The starting design is an 89-residue minibinder that sets three helices and nearby loops against a mostly loop-built surface of its target, a DUF1871 family protein from Micromonosporaceae. All structures here are modeled, and every effect on binding is a prediction, not a measurement.

Target sequence: MDDRWHQLRRLLNEWDFIGAFDPETNTDEYDCMIPPLLHLLATDGDPGVIQQFLDAELAEHFGMSIDQAETSEVAERLTAWWRASAG

Starting binder: MKMSDMKEEVAEYFPEKERFFLYAIFKVFLEYRKTGELDEEKALKTLKKFNFSKEEKIEIIIKAIELSKDEKRKEFLYRLLAFAIENNN

Backbone model:
């Protein structure tokens, strides 16, 4: 649980869609996404549902345009990670 | 100069969405300061990633220039402003 929180945080920071990640001084920009993502992954884990959340969050919260192919790829990666770590 | 210091400088002057835009811009600035060279492709890519209109991007950058106390950051922001004026994506 704490381990999955930190693993997801790392995956989001590796994605770094804002481009502002800094391992010493800016590591928490995506933390607001972690609780809802953990919830969605735990309850359904469907890549389509995850992608819809990512698309909405990027546009509505972060004010960004991002290629749906990119959010689709990230959604598949998060879902695969969840399934591999949960069994 | 750290990302956290620049975030504090703009925290009370910009709404949250504008701050994300500025954080991405500040990262490009920190790389420019470290290497001595402006990565123009990355700067233009950063401008294109955000949904603000051309006019909104210009206004945000101008306000960031007005708030900046660092001469090198101002110089960078003026160059970025020129890109925003010439490019709408």
């Amino acid at each position: 649980m704490d381990d999955r929180w930190h693993q997801l945080r790392r995956l989001l920071n590796e994605w770094d869609f804002i481009g502002a990640f800094d391992p010493e001084t800016n590591t928490d920009e995506y933390d607001c996404m972690i609780p809802p993502l953990l919830h969605l992954l735990a309850t359904d884990g469907d890549p389509g549902v995850i992608q819809q959340f990512l698309d909405a969050e990027l546009a509505e919260h972060f004010g960004m345009s991002i290629d749906q192919a990119e959010t689709s790829e990230v959604a598949e990666r998060l879902t695969a990670w969840w399934r591999a770590s949960a069994g | 100069m750290k990302m956290s210091d620049m975030k504090e400088e703009v925290a009370e002057y910009f709404p949250e969405k504008e701050r994300f835009f500025l954080y991405a811009i500040f990262k490009v600035f920190l790389e420019y300061r470290k290497t001595g060279e402006l990565d123009e492709e990355k700067a233009l890519k950063t401008l294109k990633k955000f949904n603000f209109s051309k006019e909104e991007k210009i206004e945000i950058i101008i306000k960031a220039i007005e708030l900046s106390k660092d001469e090198k950051r101002k110089e960078f922001l003026y160059r970025l402003l020129a890109f925003a004026i010439e490019n709408n994506n």

At the binder's N-terminal end, Lys2, Met3 and Lys7 meet target Thr25, Asn26 and Glu29. The second helix presents Lys17, Phe20, Tyr23, Ala24 and Lys27 to a surface formed by target Ile18 to Phe21, Glu29, and Glu60 to Gly63. Binder Lys49 ends the third helix and, with loop residues Phe50 and Asn51, lies along target Gly63 to Ser65. Each variant changes the binder, and is both built from and compared with the best design so far.

Lys17→Asn + Phe20→Tyr scores about level with the starting design. In the second helix, Tyr20 keeps the ring's contacts with target Ile18 and Phe62 and adds a hydrogen bond to His61. The shorter Asn17 loses lysine's hydrogen bond to the target Glu60 backbone and only grazes the surface. A gain and a loss may cancel, and the starting design stays.

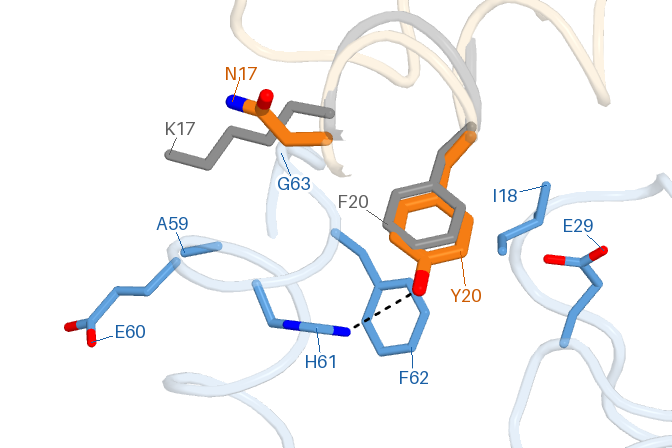
Lys17→Asn + Phe20→Tyr, with old side chains in gray, new ones in orange, and target residues including Ile18, Glu60, His61 and Phe62 in blue. The close-ups each come from a single predicted structure, whose polar contacts are dashed; the text follows the consensus of the predictions, so the two can differ.

Phe20→Tyr alone is predicted to strengthen binding and is carried forward. The ring still rests against target Ile18 and Phe62, and now also touches and hydrogen-bonds to His61. Tyrosine's hydroxyl probably suits this partly polar site because it adds a bond without giving up hydrophobic contact. The comparison also suggests that Asn17 offset this benefit in the previous variant.

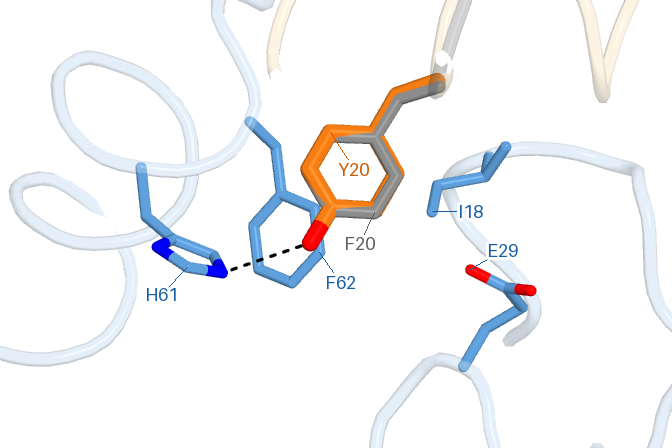
Phe20→Tyr beside target Ile18, Glu29, His61 and Phe62.

Met3→Phe is expected to hurt binding. Both side chains lean on target Asn26 from the start of the first helix, while farther away binder Lys17 loses touch with target His61. The local contacts do not explain the decline.

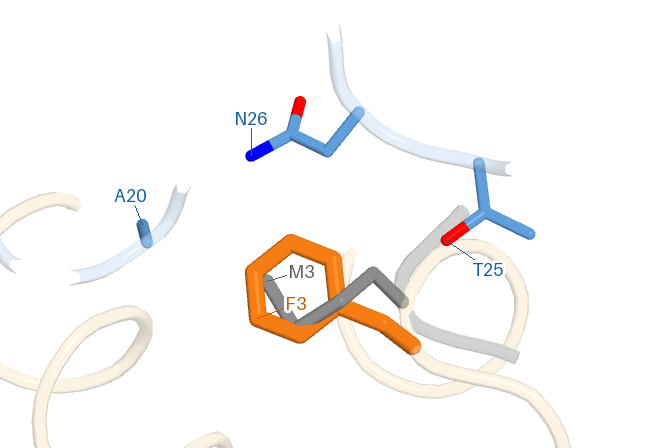
Met3→Phe near target Ala20, Thr25 and Asn26.

Lys49→Phe underperforms in silico. Contact with target Met64 and the main-chain hydrogen bond to Ser65 survive, but the ring cannot replace lysine's hydrogen bonds to the backbone of target Phe17 and Ile18. Binder Lys2, Met3 and Lys27 also lose contacts, so the bulky ring may shift how the binder sits.

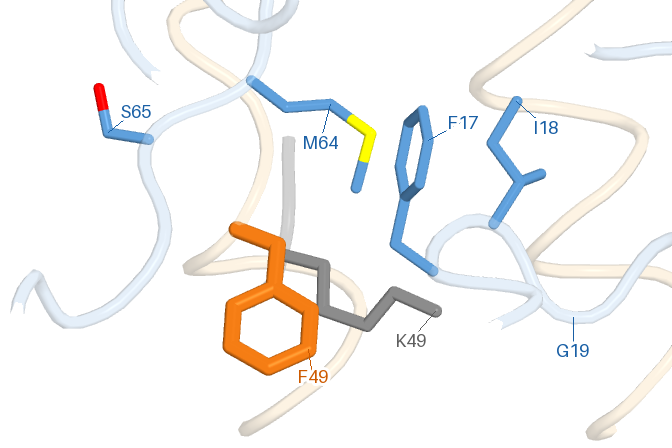
Lys49→Phe with target Phe17, Ile18, Met64 and Ser65.

Lys7→Tyr is predicted to weaken binding greatly. From the first helix, lysine hydrogen-bonds to target Asn26 and forms a salt bridge with Glu29, whereas tyrosine finds no lasting partner. This acidic patch appears to need a flexible, positively charged side chain.

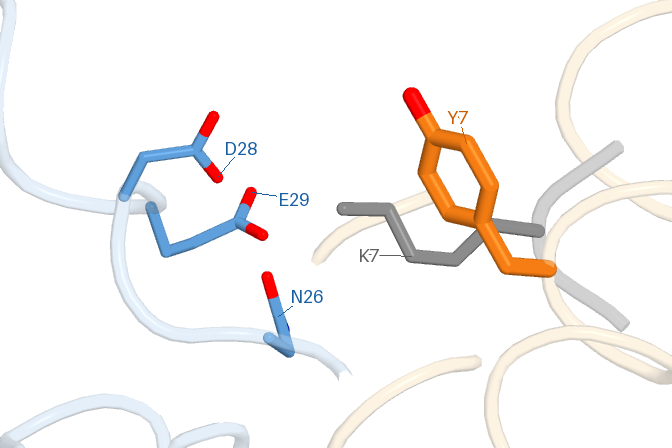
Lys7→Tyr facing target Asn26, Asp28 and Glu29.

Met3→Phe + Lys49→Asn scores below the best design so far. Phe3 touches target Ala20 as well as Asn26. Asn49 keeps the main-chain bond to target Ser65 but trades lysine's contacts with Phe17, Ile18 and Met64 for contact with Ile66. Since Phe3 already underperforms alone, the decline cannot be pinned on Asn49.

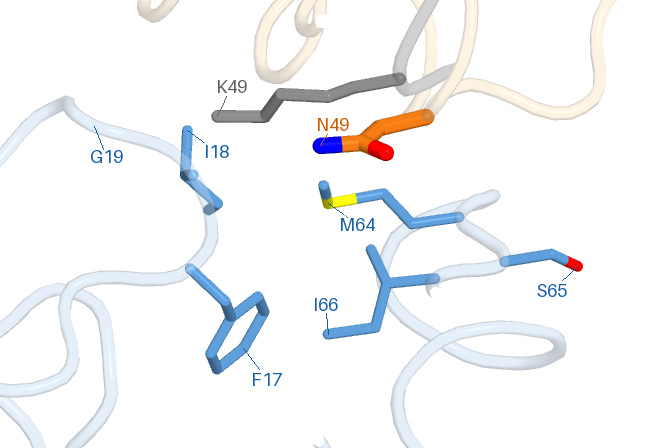
Lys49→Asn among target Phe17, Ile18, Met64, Ser65 and Ile66.

With Tyr23→Trp + Lys49→Phe, binding is predicted to diminish sharply. Trp23, in the second helix, stays against target Glu29 and also reaches Ala20. Phe49 retains only its main-chain bond to target Ser65, and binder Lys2, Met3 and Lys27 again lose contacts. The drop exceeds that for Phe49 alone, suggesting that tryptophan adds a cost in this pairing.

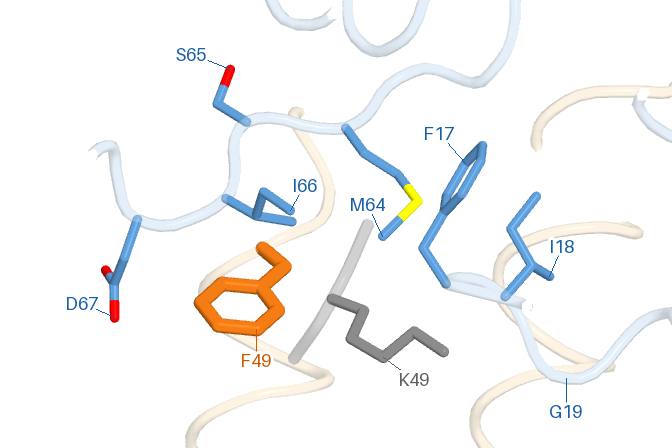
Lys49→Phe with target Phe17 to Gly19 and Met64 to Asp67.

Val10→Leu + Ala24→Ser scores far below the best design so far. Position 10, in the first helix, has no stable target contact with either side chain. Ser24 replaces alanine's nonpolar contact with target Ile18 by a hydrogen bond to its backbone, while binder Lys27 loses its hold on target Ala20 and Phe21. A hydroxyl may fit poorly here, or leucine may disturb the binder's own packing; the two cannot be separated.

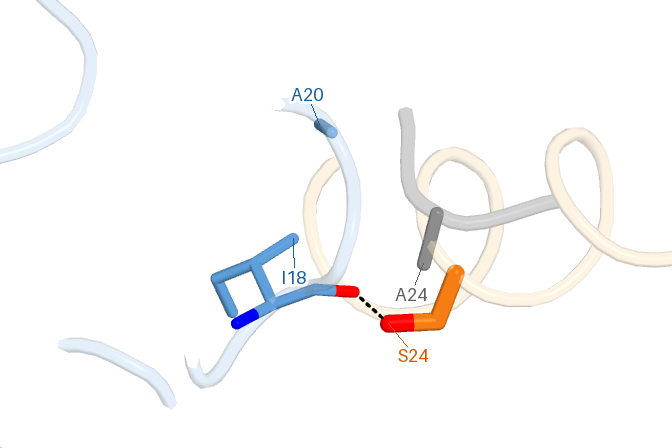
Ala24→Ser next to target Ile18 and Ala20.

Lys2→Gly + Phe50→Lys is expected to hurt binding severely. Gly2 gives up the contact with target Thr25, while Lys50 still lies against target Met64, though without an aromatic face. New polar links to target His61 and Asp22 appear elsewhere, but binder Tyr20, Lys49 and Asn51 each lose part of their hold. Placing a charge against methionine is a plausible cost, although neither change is tested alone.

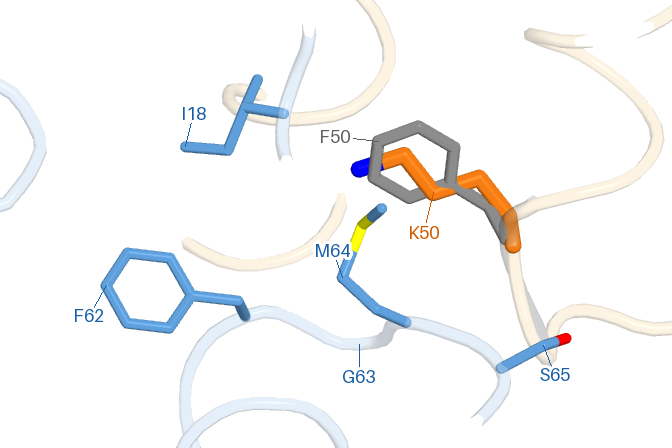
Phe50→Lys near target Ile18, Phe62 and Met64.

Lys27→Arg + Asn51→Ser leaves predicted binding essentially unchanged and is not kept. Arg27 covers target Gly19 and Ala20 as lysine does, but lacks the hydrogen bond to the Phe21 backbone. Ser51 keeps the main-chain bond to target Gly63 and bonds to it through the side chain too, while letting go of Met64 and Ser65. The changes may each be neutral or may offset one another.

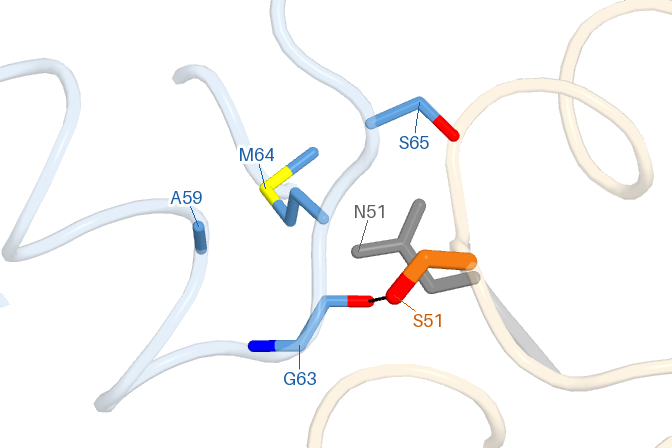
Asn51→Ser alongside target Ala59, Gly63, Met64 and Ser65.

Thr46→Ile + Lys49→Asn is predicted to boost binding, and both changes are carried forward. Asn49 again leaves target Phe17, Ile18 and Met64 for Ile66 while holding the main-chain bond to Ser65, so lysine's side-chain bonds look dispensable here. Binder Lys27 also gains contact with target Asp22. Position 46 makes no persistent target contact before or after, so any benefit from isoleucine is probably indirect, perhaps through the packing of the third helix. Neither change can take the credit alone.

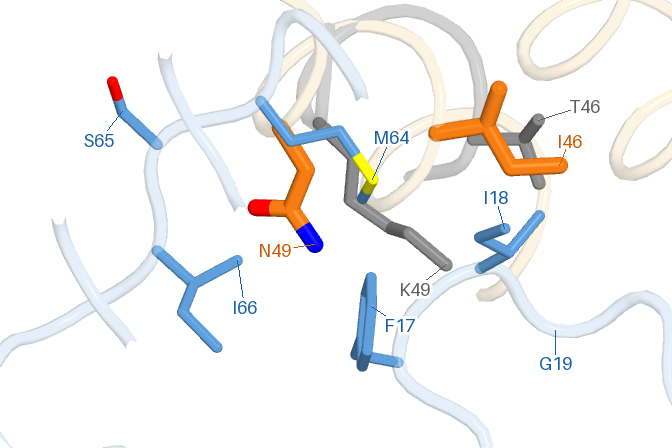
Thr46→Ile + Lys49→Asn with target Phe17 to Gly19 and Met64 to Ile66.

Tyr23→Leu + Lys27→Arg outperforms the best design so far in silico and replaces it. Where tyrosine rests on target Glu29, Leu23 only brushes Glu29 and Ala20. Arg27 keeps the contacts with target Gly19 and Ala20 and the bond to the Phe21 backbone, but leaves Asp22. Binder Asn49 also parts from target Ile66. The gains lie in the first helix: Met3 meets target Asp22 and bonds through its backbone to Thr25, and binder Lys7 adds a salt bridge to target Asp28. The pair may let that helix settle more favorably against the acidic loop.

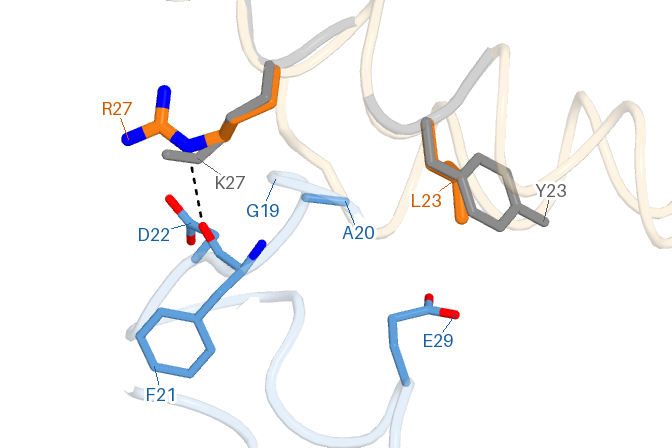
Tyr23→Leu + Lys27→Arg opposite target Gly19 to Asp22 and Glu29.

Arg27→Lys + Phe50→His is predicted to weaken binding by a wide margin. Lys27 keeps target Ala20 and the Phe21 bond, loses Gly19 and gains a salt bridge with Asp22. His50 still touches target Met64, and binder Lys17 loses its bond to target Glu60. Both variants that make position 50 more polar fare badly, hinting at a hydrophobic preference, but each carries another change.

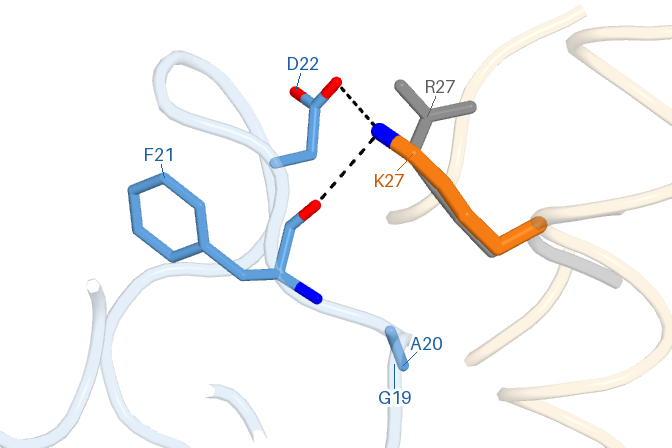
Arg27→Lys beside target Gly19, Ala20, Phe21 and Asp22.

Leu23→Glu + Asn49→Gln underperforms heavily in silico. Glu23 reaches target Ile18 and Ala20 but brings a negative charge close to target Glu29, while Gln49 preserves the main-chain bond to target Ser65. The binder's N-terminal residues also lose contacts with target Asp22 and Thr25. Charge repulsion is the likelier cause, though glutamine may contribute.

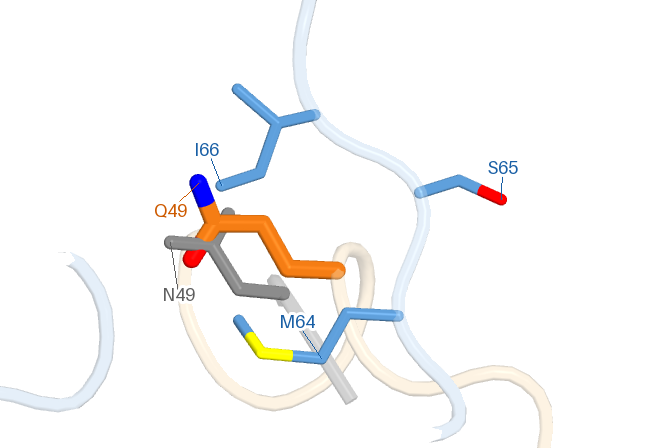
Asn49→Gln near target Met64, Ser65 and Ile66.

Lys17→Arg is predicted to diminish binding. Arginine keeps the positive charge, the hydrogen bond to the target Glu60 backbone and the contact with Gly63, and binder Asn51 even regains a bond to the target Met64 backbone. These contacts offer no reason for the loss.

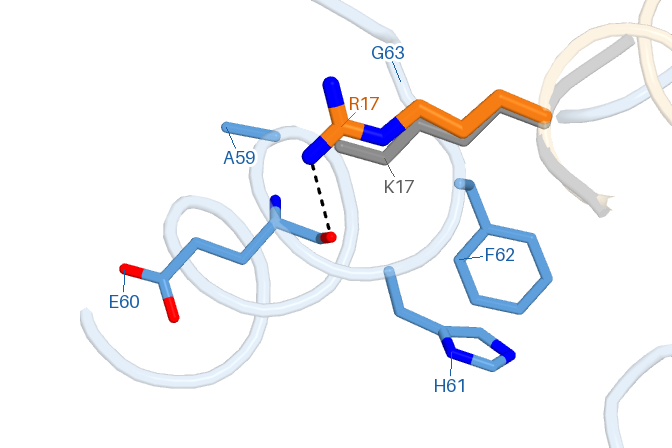
Lys17→Arg along target Ala59 to Gly63.

Lys7→Phe + Tyr20→Lys scores far below the best design so far. Phe7 forfeits the hydrogen bond to target Asn26 and the salt bridges with Asp28 and Glu29. Lys20 makes its own bridge to target Glu29 and still touches Phe62, but abandons Ile18 and His61. The relocated charge apparently cannot make up for what both sites lose.

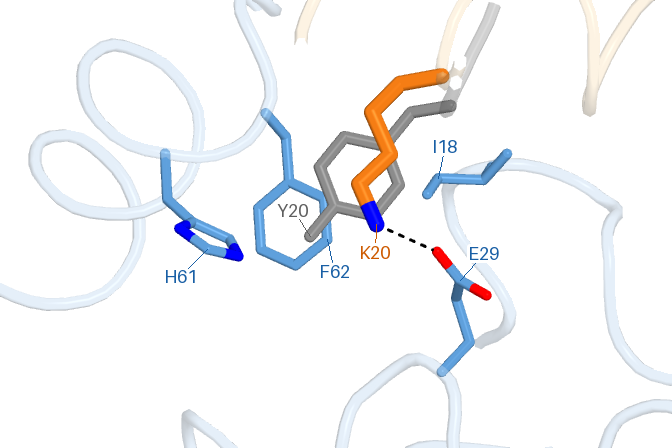
Tyr20→Lys among target Ile18, Glu29, His61 and Phe62.

Tyr20→Asn is expected to hurt binding greatly. The small amide retains contact with target Ile18 but not with His61 or Phe62. Binder Glu16 picks up a hydrogen bond to target His61 without rescuing the variant, which suggests that the ring's reach and surface matter along with its hydroxyl.

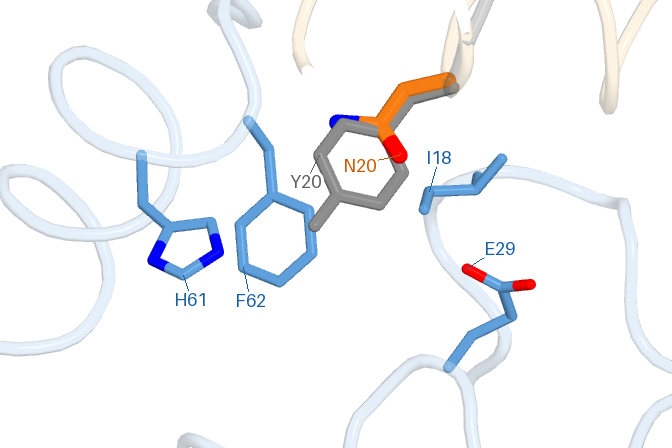
Tyr20→Asn facing target Ile18, Glu29, His61 and Phe62.

Lys17→Phe + Asn51→Leu underperforms in silico. Phe17 spreads over target Glu60 to Gly63 but cannot hydrogen-bond to the Glu60 backbone. Leu51 adds contact with target Ala59 and keeps the main-chain bond to Gly63, yet now touches Ser65 without bonding to it. Broader nonpolar contact seems a poor trade for hydrogen bonds along this stretch.

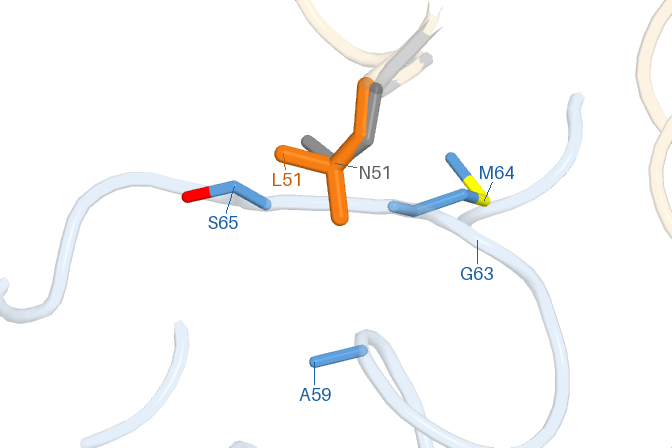
Asn51→Leu against target Ala59, Gly63, Met64 and Ser65.

The best design overall carries Phe20→Tyr + Tyr23→Leu + Lys27→Arg + Thr46→Ile + Lys49→Asn. It scores far above the starting design, and its interface is modeled with confidence.

Final binder: MKMSDMKEEVAEYFPEKERYFLLAIFRVFLEYRKTGELDEEKALKILKNFNFSKEEKIEIIIKAIELSKDEKRKEFLYRLLAFAIENNN

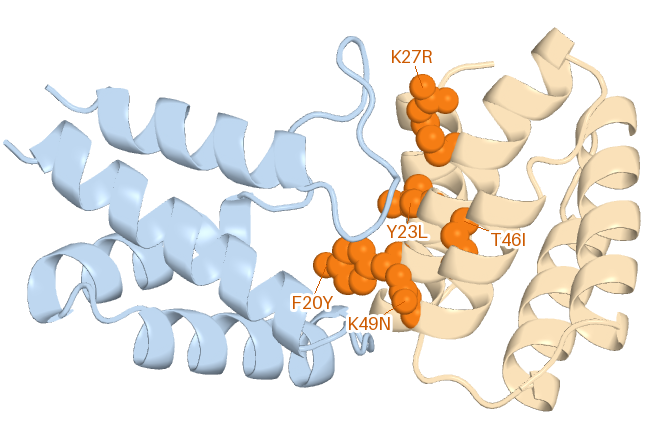
The final complex, with the target in pale blue, the binder in pale orange, and side chains that differ from the start as orange spheres.

The predictions favor a binder with two main anchors, each supported by single changes. One is tyrosine at position 20, lying against target Ile18 and Phe62 and hydrogen-bonding to His61. The other is lysine at position 7, offering a positive charge to target Asp28 and Glu29 and a hydrogen bond to Asn26. Single changes also favor methionine over phenylalanine at binder position 3, and lysine over arginine at 17, where the side chain bonds to the target Glu60 backbone.

Paired changes give less certain support to alanine at binder position 24 against target Ile18, and to phenylalanine at 50 against target Met64. The binder's Leu23 with Arg27, and Ile46 with Asn49, are favored as pairs. Binder positions 49 and 51 hold target Ser65 and Gly63 through main-chain hydrogen bonds, and compact polar side chains appear to suit both.

The predictions argue against aromatic replacements at binder positions 3, 7 and 49, and against losing the ring at 20. More tentatively, they disfavor an acidic residue near target Glu29, a polar one at binder position 24 or 50, and trading the hydrogen bonds at 17 and 51 for hydrophobic bulk.